The target is a P-loop containing nucleoside triphosphate hydrolase protein from Cantharellus anzutake, possibly a single domain of it. Its site combines an exposed strand, the loop leading into it and a neighbouring, largely hydrophobic helical surface.

Target sequence: TKWMRRSNDRPNLHYCVHQMKYSKDSCNDLGFLIPLGLKESDPPPIPFLVYCESRGDAERSANFLRSRVCASLQQKVVWVHSGMSDGHKLKVVNLFKEGKLIGLTSTESLGLGHDLANVTRLVQFGPPDNLNTLTQRFGRAARNPDISAIVVLLVPKDYFEPTRRQREERALRSAESRKRK

Starting design, a 74-residue minibinder: SLEALSEFNAELQELVKAGDGKGAKKVFKKAEKYAEENDIESDEEMEIVLSLILAFARFFFNGEYTVSFRVRIR

Modelled complex:
Amino acid sequence: TKWMRRSNDRPNLHYCVHQMKYSKDSCNDLGFLIPLGLKESDPPPIPFLVYCESRGDAERSANFLRSRVCASLQQKVVWVHSGMSDGHKLKVVNLFKEGKLIGLTSTESLGLGHDLANVTRLVQFGPPDNLNTLTQRFGRAARNPDISAIVVLLVPKDYFEPTRRQREERALRSAESRKRK
Amino acid sequence: SLEALSEFNAELQELVKAGDGKGAKKVFKKAEKYAEENDIESDEEMEIVLSLILAFARFFFNGEYTVSFRVRIR
Repeated sequence: TKWMRRSNDRPNLHYCVHQMKYSKDSCNDLGFLIPLGLKESDPPPIPFLVYCESRGDAERSANFLRSRVCASLQQKVVWVHSGMSDGHKLKVVNLFKEGKLIGLTSTESLGLGHDLANVTRLVQFGPPDNLNTLTQRFGRAARNPDISAIVVLLVPKDYFEPTRRQREERALRSAESRKRK
Repeated sequence: SLEALSEFNAELQELVKAGDGKGAKKVFKKAEKYAEENDIESDEEMEIVLSLILAFARFFFNGEYTVSFRVRIR
């Protein structure tokens, strides 16, 4: 008698929020996506999608990731942003869906339909514009219950510090105001 | 369900506003257990989960730089 296991009985999506250790412009916090010195003879890394908040970030992150692979693989790490034609964007998205890219960095949400539901490594590189955008980007990962995915929000150190500081400053000003009245 | 997640989120938001890190951690862990054991299906549920995670991350400190939350997605 054959044993049947239900693969979807376990958690399959792992959300992570991580403080950047390095400057955003250095892109060093993205290094975990590609082993340094990757060659054609090595097993391919898990394909990834990196969302960026500026054209410059998309280009810098793709160039950083390219520096981790041999020359023949560099064209398999690509960027997409609003400065590119719709035809180019579509071509790049199709290559990614076909498994022909190591990774893709983008300022665009890229029409995250069912075809991208199997993305297992997704990174938001830098503070998102708003929660709805982040939900739309992250909410498509691992919608296949038979696969697991990791989605990572990478934010600079001060992303949380200004919010806490602002709260503490408001509390202090309220206490000072009550004292002077 | 959406109702359960909304209740966790409302409680967490109030504890964050109050600066009660210990209480926020307790609610966050309860919410994670719920999300591991119950299917999360709708975009609305996922937005609430992400709201919970971001609200809790404000209390994340002491050498621990990753806040994680596991979900059973349908």

All structures and binding outcomes here come from computation, and none from experiment.

The binder's strand pairs with the target's through backbone hydrogen bonds from binder Val67, Phe69 and Val71. Its third helix lies against target Tyr15, Leu131, Leu134, Thr135 and Phe160. Every swap is made in the binder, and each mutant is built on and compared with the current lead, initially the starting design.

## Mutant 1: positions 63 and 65

With Gly63Ser and Tyr65Ser, predicted binding is stronger. Binder Ser65 keeps the backbone hydrogen bonds to target His18 and Gln19 but gives up the tyrosine's packing against His18 and Lys21. Position 63 has no lasting contact either way. Binder Phe61 gains contacts with target Val17, His18 and Gln19, so the loop may settle better, though neither swap can be credited alone. Both carry forward.

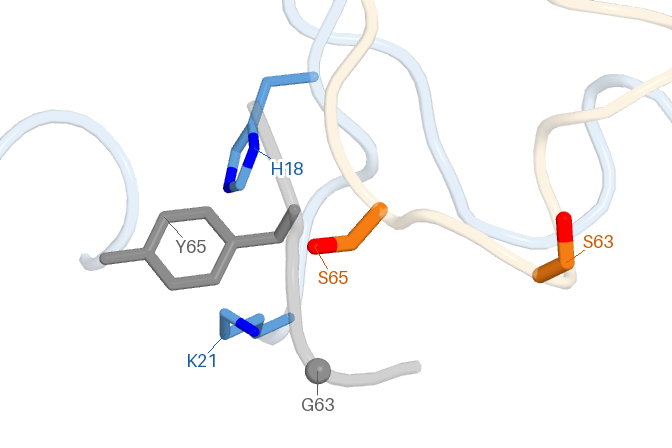
Tyr65Ser and Gly63Ser with target His18 and Lys21, showing old side chains in gray, new ones in orange and target residues in blue. Here and below, any dashes link polar atoms that lie close in one sampled model; a bond that most other predictions lack is treated as absent in the text.

## Mutant 2: position 49

Val49Leu brings a predicted loss and is dropped. Valine rests against target Tyr15, whereas leucine only grazes it, and new contacts from binder Ser68 and Arg74 do not compensate. The shorter, branched shape seems to fit this ring better.

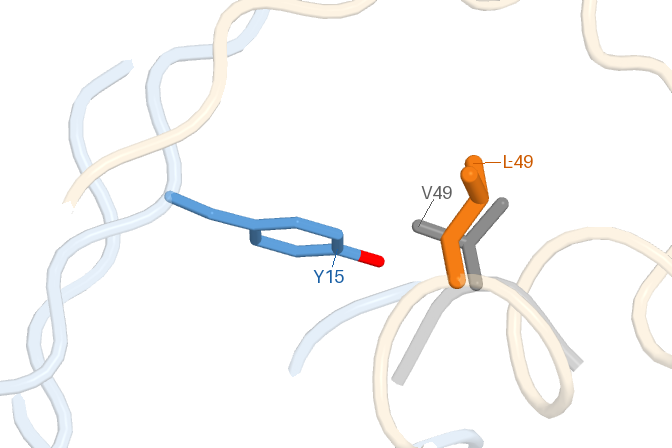
Val49Leu beside target Tyr15.

## Mutant 3: positions 46, 49 and 53

Met46Arg, Val49Ile and Ile53Asp send computed binding sharply down and are discarded. In the current lead, Met46 meets target Gly139, while the other two positions cover target Tyr15. The mutant cannot be placed reliably. Burying two charges on a nonpolar surface is a plausible cause, but no swap is isolated.

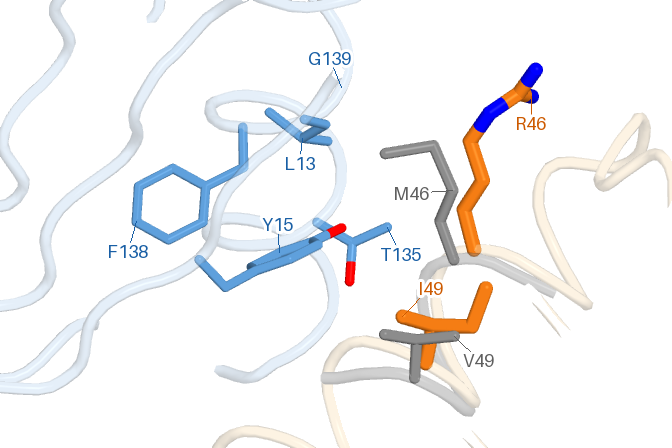
Met46Arg and Val49Ile laid onto the earlier pose, with target Leu13, Tyr15, Thr135, Phe138 and Gly139.

## Mutant 4: positions 36, 61 and 72

For Glu36Asp, Phe61Pro and Arg72His, the predicted effect is strongly negative, and none is kept. No dependable binding arrangement emerges. Beforehand, binder Glu36 and Arg72 meet the target loop around Pro11, and binder Phe61 reaches from the target strand to Val155 and Phe160. Proline removes that ring and constrains the backbone, which may contribute.

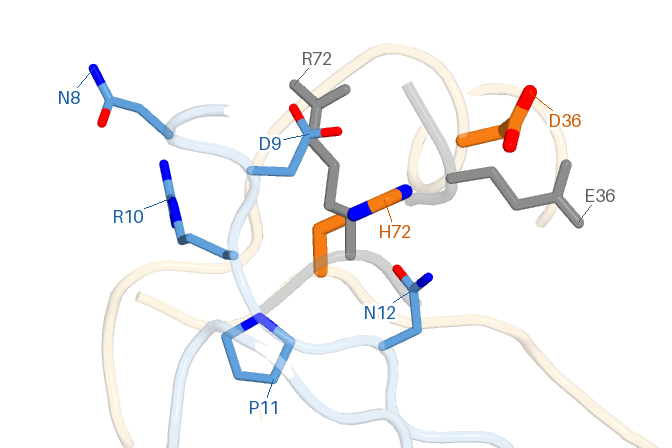
Arg72His and Glu36Asp with target Asn8 through Asn12.

## Mutant 5: position 73

Ile73Val leaves predicted binding essentially unchanged, so the current lead stands. Valine retains the backbone hydrogen bond to target Asn12 and the packing against Leu13. It loses target Ala142, a contact that apparently matters little.

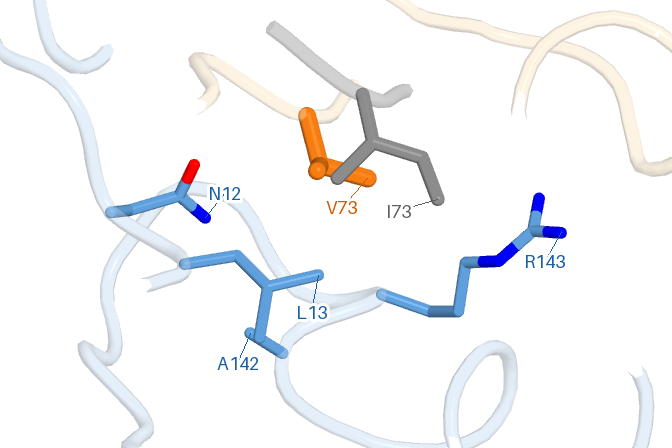
Ile73Val with target Asn12, Leu13, Ala142 and Arg143.

## Mutant 6: positions 51 and 69

Ser51Val and Phe69His produce a large predicted loss and are set aside. In the current lead, Ser51 only brushes target Leu131, and binder Phe69 pairs its backbone with target Tyr15. The mutant's placement is uncertain, so contacts cannot explain the result. Histidine could form the same backbone bond, but its more polar ring might support the strand less well.

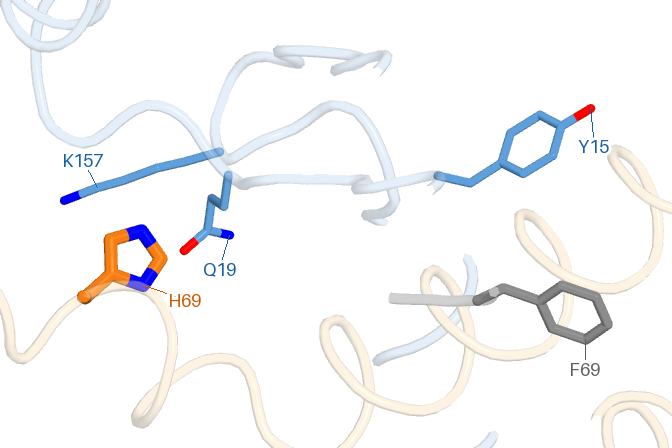
Phe69His laid onto the earlier pose, with target Tyr15, Gln19 and Lys157.

## Mutant 7: position 50

Leu50Tyr weakens predicted binding and is not kept. Leucine nestles among target Tyr15, Leu131, Leu134, Thr135 and Phe138. Tyrosine loses Leu131 and Phe138, while binder Met46 and Val49 lose their packing against target Gly139 and Tyr15. The rigid, polar-tipped ring probably disturbs how the helix sits.

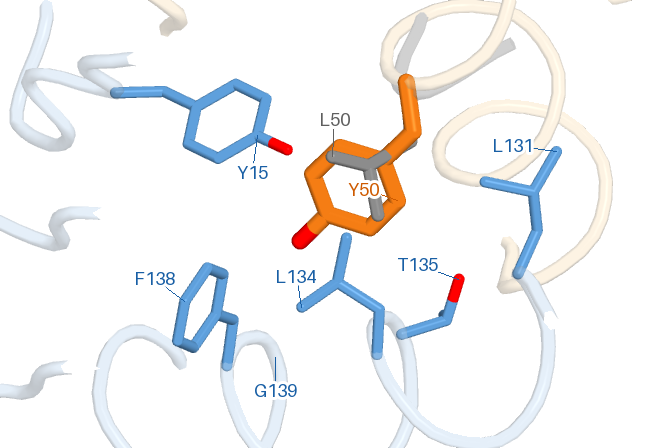
Leu50Tyr among target Tyr15, Leu131, Leu134, Thr135, Phe138 and Gly139.

## Mutant 8: positions 43, 48 and 73

With Asp43Glu, Ile48Thr and Ile73Val, computed binding goes up, and all three join the current lead. Binder Asp43 hardly reaches target Thr135, but the longer glutamate hydrogen-bonds to target Gln136. Position 48 stays off the interface, and Val73 keeps the isoleucine's contacts here. Binder Phe61 trades target Val17 for Lys157 and a backbone hydrogen bond to Gln19. Since Ile73Val alone is about neutral, glutamate's reach is an appealing explanation, though Ile48Thr may also contribute.

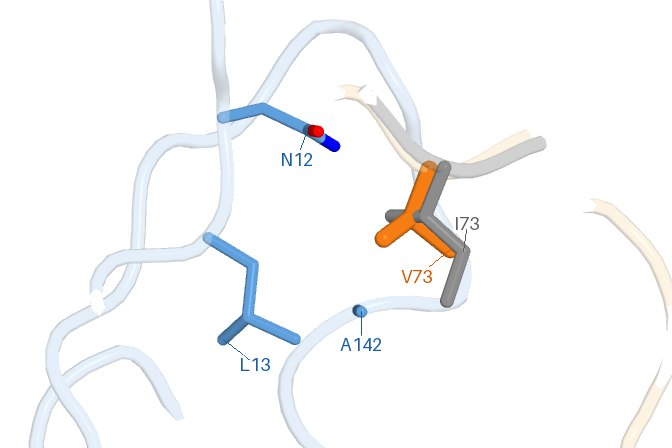
Ile73Val with target Asn12, Leu13 and Ala142.

## Mutant 9: positions 36 and 46

Glu36Asp and Met46Ala make little predicted difference and are not adopted. Aspartate loses target Pro11, and alanine loses target Gly139, merely skimming Tyr15 and Thr135. Either the lost contacts count for little, or new packing between binder Val71 and target Leu13 may offset them.

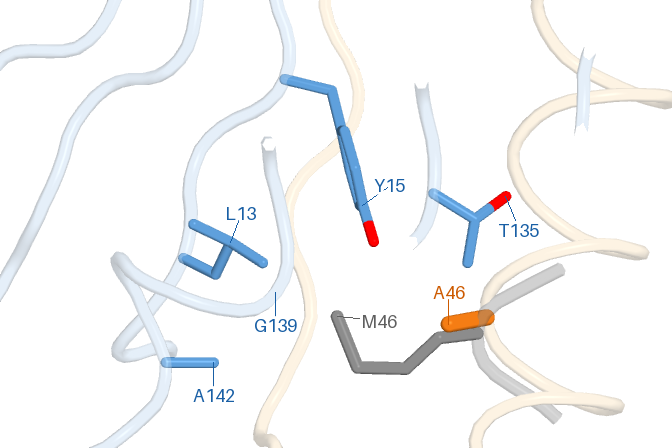
Met46Ala with target Leu13, Tyr15, Thr135, Gly139 and Ala142.

## Mutant 10: positions 50 and 67

Leu50Met and Val67Leu reduce predicted binding, and both are dropped. Methionine keeps the leucine's partners except target Thr135, and binder Leu67 still pairs with target Val17. Binder Glu47 also loses Thr135, while binder Phe61 gives up target Lys157 and its bond to Gln19, regaining Val17. Either swap could be nudging the interface out of position.

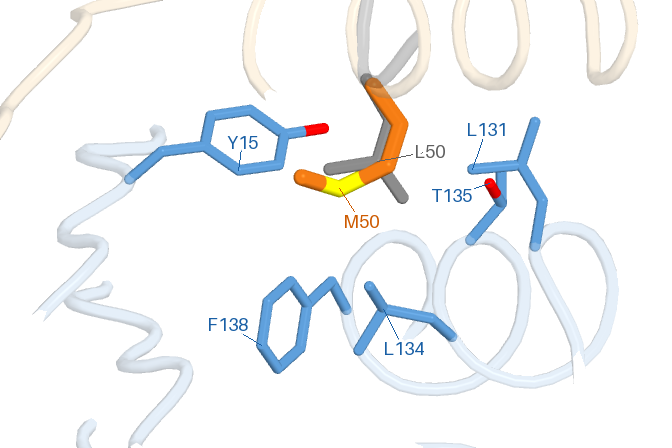
Leu50Met among target Tyr15, Leu131, Leu134, Thr135 and Phe138.

## Mutant 11: positions 61 and 72

After Phe61Pro and Arg72Phe, predicted binding is much weaker, and the current lead stays. Proline retains only target Phe160, losing Gln19, Val155 and Lys157. Binder Phe72 removes a like charge near target Arg6 and exchanges target Pro11 for Arg5. Binder Glu43 also loses its hydrogen bond. Both Phe61Pro mutants fare very poorly, which casts suspicion on proline, but both also replace binder Arg72.

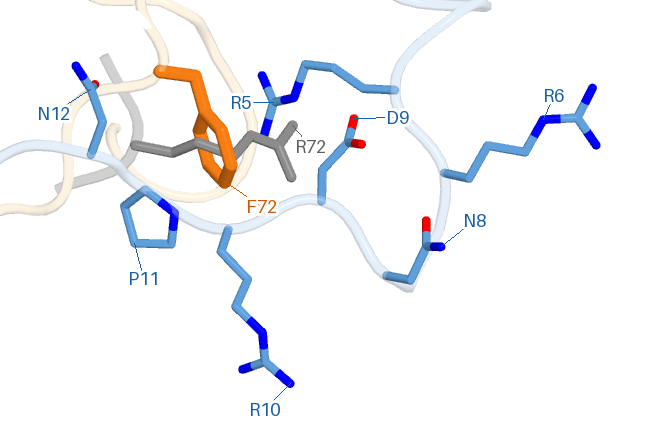
Arg72Phe with target Arg5, Arg6 and Asn8 through Asn12.

## Mutant 12: positions 47 and 50

Glu47Leu and Leu50Trp have a negative predicted effect and are left behind. Binder Leu47 keeps target Leu131 and Thr135 and adds Asn132. Tryptophan reaches target Val17 and Leu153 but leaves Leu131 and Thr135, and the bond from binder Glu43 to target Gln136 disappears. As with tyrosine, a large ring may displace the helix, although the swaps are not separated.

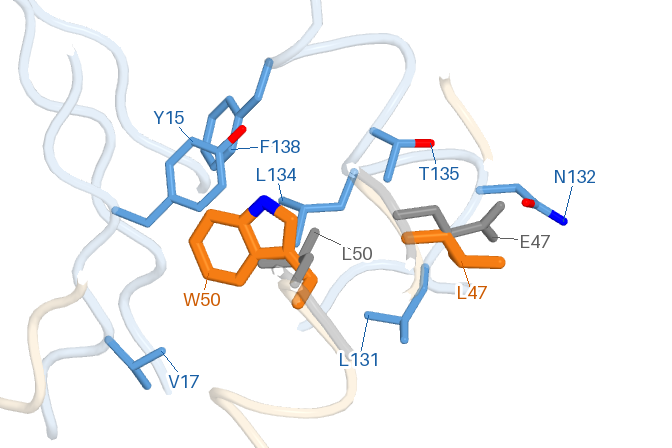
Leu50Trp and Glu47Leu with target Tyr15, Val17, Leu131, Asn132, Leu134, Thr135 and Phe138.

## Mutant 13: position 36

Glu36Met gives a predicted gain and enters the current lead. Both side chains reach from the binder's second helix to target Pro11, but uncharged methionine probably suits proline's nonpolar ring better. Binder Val71 also gains target Leu13, while binder Leu54, Ala57 and Ser65 shed contacts at the other end of the site.

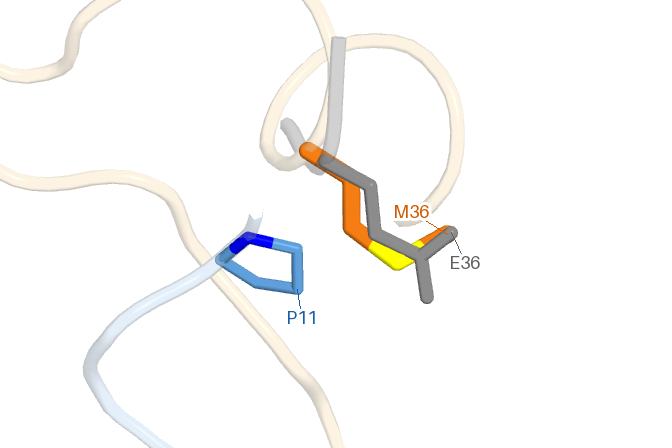
Glu36Met beside target Pro11.

## Mutant 14: position 57

With Ala57Met, computed binding holds about level, and alanine stays. Methionine keeps target Phe160 and adds Gln19. Binder Leu54 and Ser65 recover contacts, but binder Phe61 loses target Lys157. There seems to be room here, with no net reward for filling it.

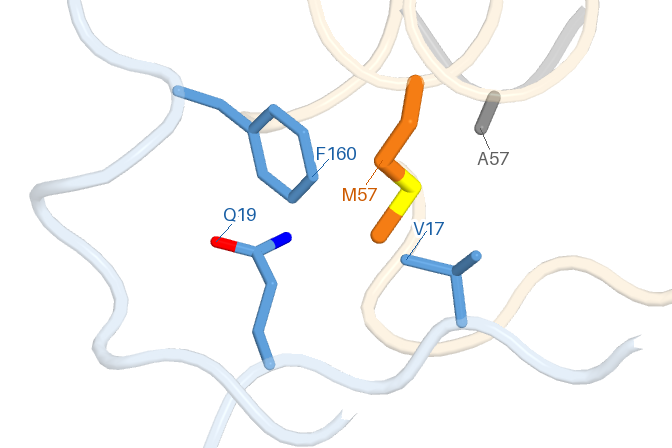
Ala57Met with target Val17, Gln19 and Phe160.

## Mutant 15: position 54

Leu54Phe lowers computed binding and is rejected. Leucine makes only glancing contacts, whereas phenylalanine presses against target Leu131, Leu134, Leu153 and Phe160. However, binder Met46, Glu47 and Val71 lose target Gly139, Thr135 and Leu13, respectively. The ring may act as a wedge, tightening its own surroundings while loosening others.

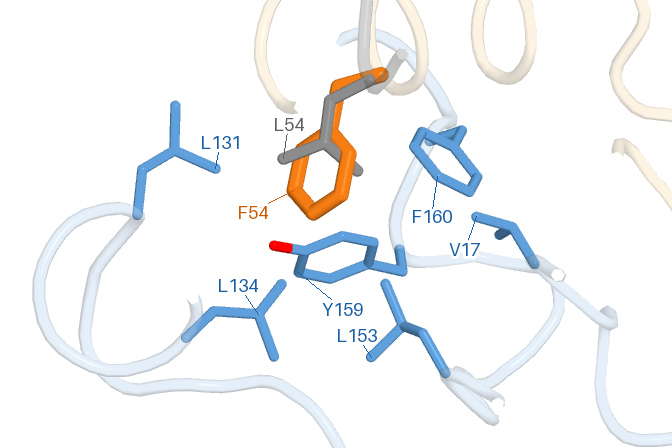
Leu54Phe among target Val17, Leu131, Leu134, Leu153, Tyr159 and Phe160.

## Mutant 16: position 64

Glu64Tyr has a roughly neutral predicted effect and is not retained. Either residue hydrogen-bonds to target Gln19 through its own backbone, which likely explains why the side chain matters little. A new contact between binder Phe61 and target Pro162 brings no evident benefit.

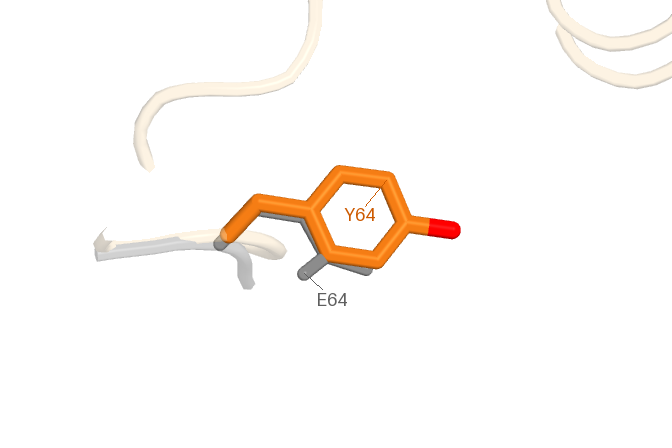
Glu64Tyr, with no target residue near enough to be drawn.

## Mutant 17: position 71

Val71Glu greatly reduces predicted binding and is discarded. Valine pairs its backbone with target Asn12 and Leu13 and lays its side chain against Leu13 and Tyr15. With glutamate, no trustworthy complex is predicted. Pushing a charge against these hydrophobic side chains, with a residue less suited to strands, probably undermines the pairing.

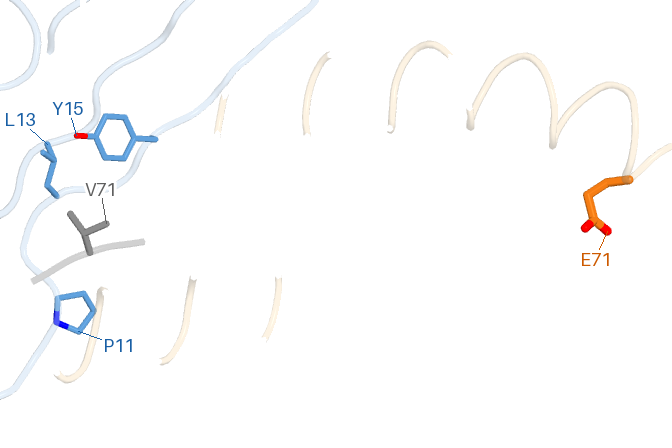
Val71Glu laid onto the earlier pose, with target Pro11, Leu13 and Tyr15.

## Mutant 18: positions 47 and 67

Glu47Phe and Val67Ser cause a large predicted loss, and neither carries forward. The binder shifts on the target, taking position 47 from target Leu131 and Thr135 to Tyr159 and Phe160. Binder Ser67 loses the backbone pairing with target Val17 and only brushes Tyr15 and Cys16. Serine may loosen the strand, phenylalanine may favor another patch, or both.

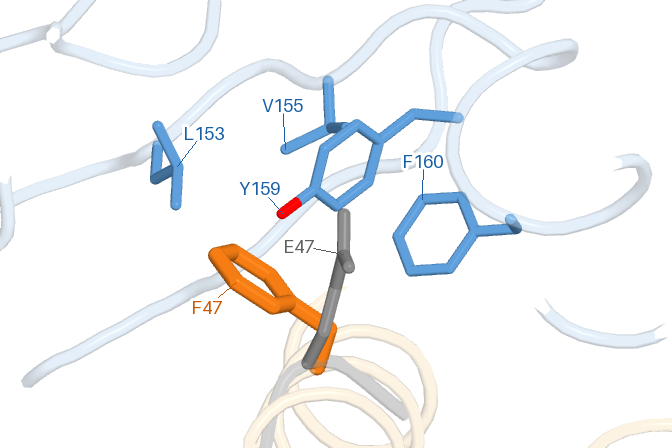
Glu47Phe with target Leu153, Val155, Tyr159 and Phe160, the old binder laid onto the new pose.

## The resulting design

Mutant 13 is the best overall, carrying Glu36Met, Asp43Glu, Ile48Thr, Gly63Ser, Tyr65Ser and Ile73Val. Its predicted binding is far stronger than the starting design's, and its interface is modelled with confidence.

Final sequence: SLEALSEFNAELQELVKAGDGKGAKKVFKKAEKYAMENDIESEEEMETVLSLILAFARFFFNSESTVSFRVRVR

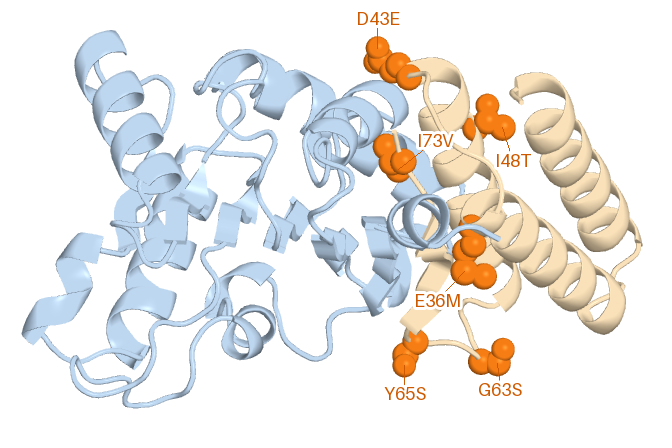
The whole final complex, with the target pale blue, the binder pale orange and side chains that differ from the start as orange spheres.

The predictions favor a binder strand paired along target Asn12 to Gln19, with hydrophobic, strand-friendly residues at binder positions 67, 69 and 71: valine, phenylalanine and valine. Every mutant with a polar replacement there suffers a large predicted loss, though only Val71Glu is tested alone.

On the helix, they favor moderately sized aliphatic side chains. Binder Val49 and Ile53 cover target Tyr15, and binder Leu50 bridges that ring and the target helix from Leu131 to Phe138. Leucine does better than the aromatic residues tried at binder positions 50 and 54, while positions 57, 64 and 73 tolerate the swaps tested.

At the edges, the predictions favor binder Met36 against target Pro11. On the less direct evidence of combined swaps, they also favor binder Glu43 hydrogen-bonding to target Asn132 and Gln136, serines at binder positions 63 and 65, binder Phe61 against target Lys157 and Phe160, and binder Arg72 along target Asp9 to Pro11. They argue against charges beside target Tyr15, proline at binder position 61, and extra bulk that wins local contacts at the expense of the rest of the interface.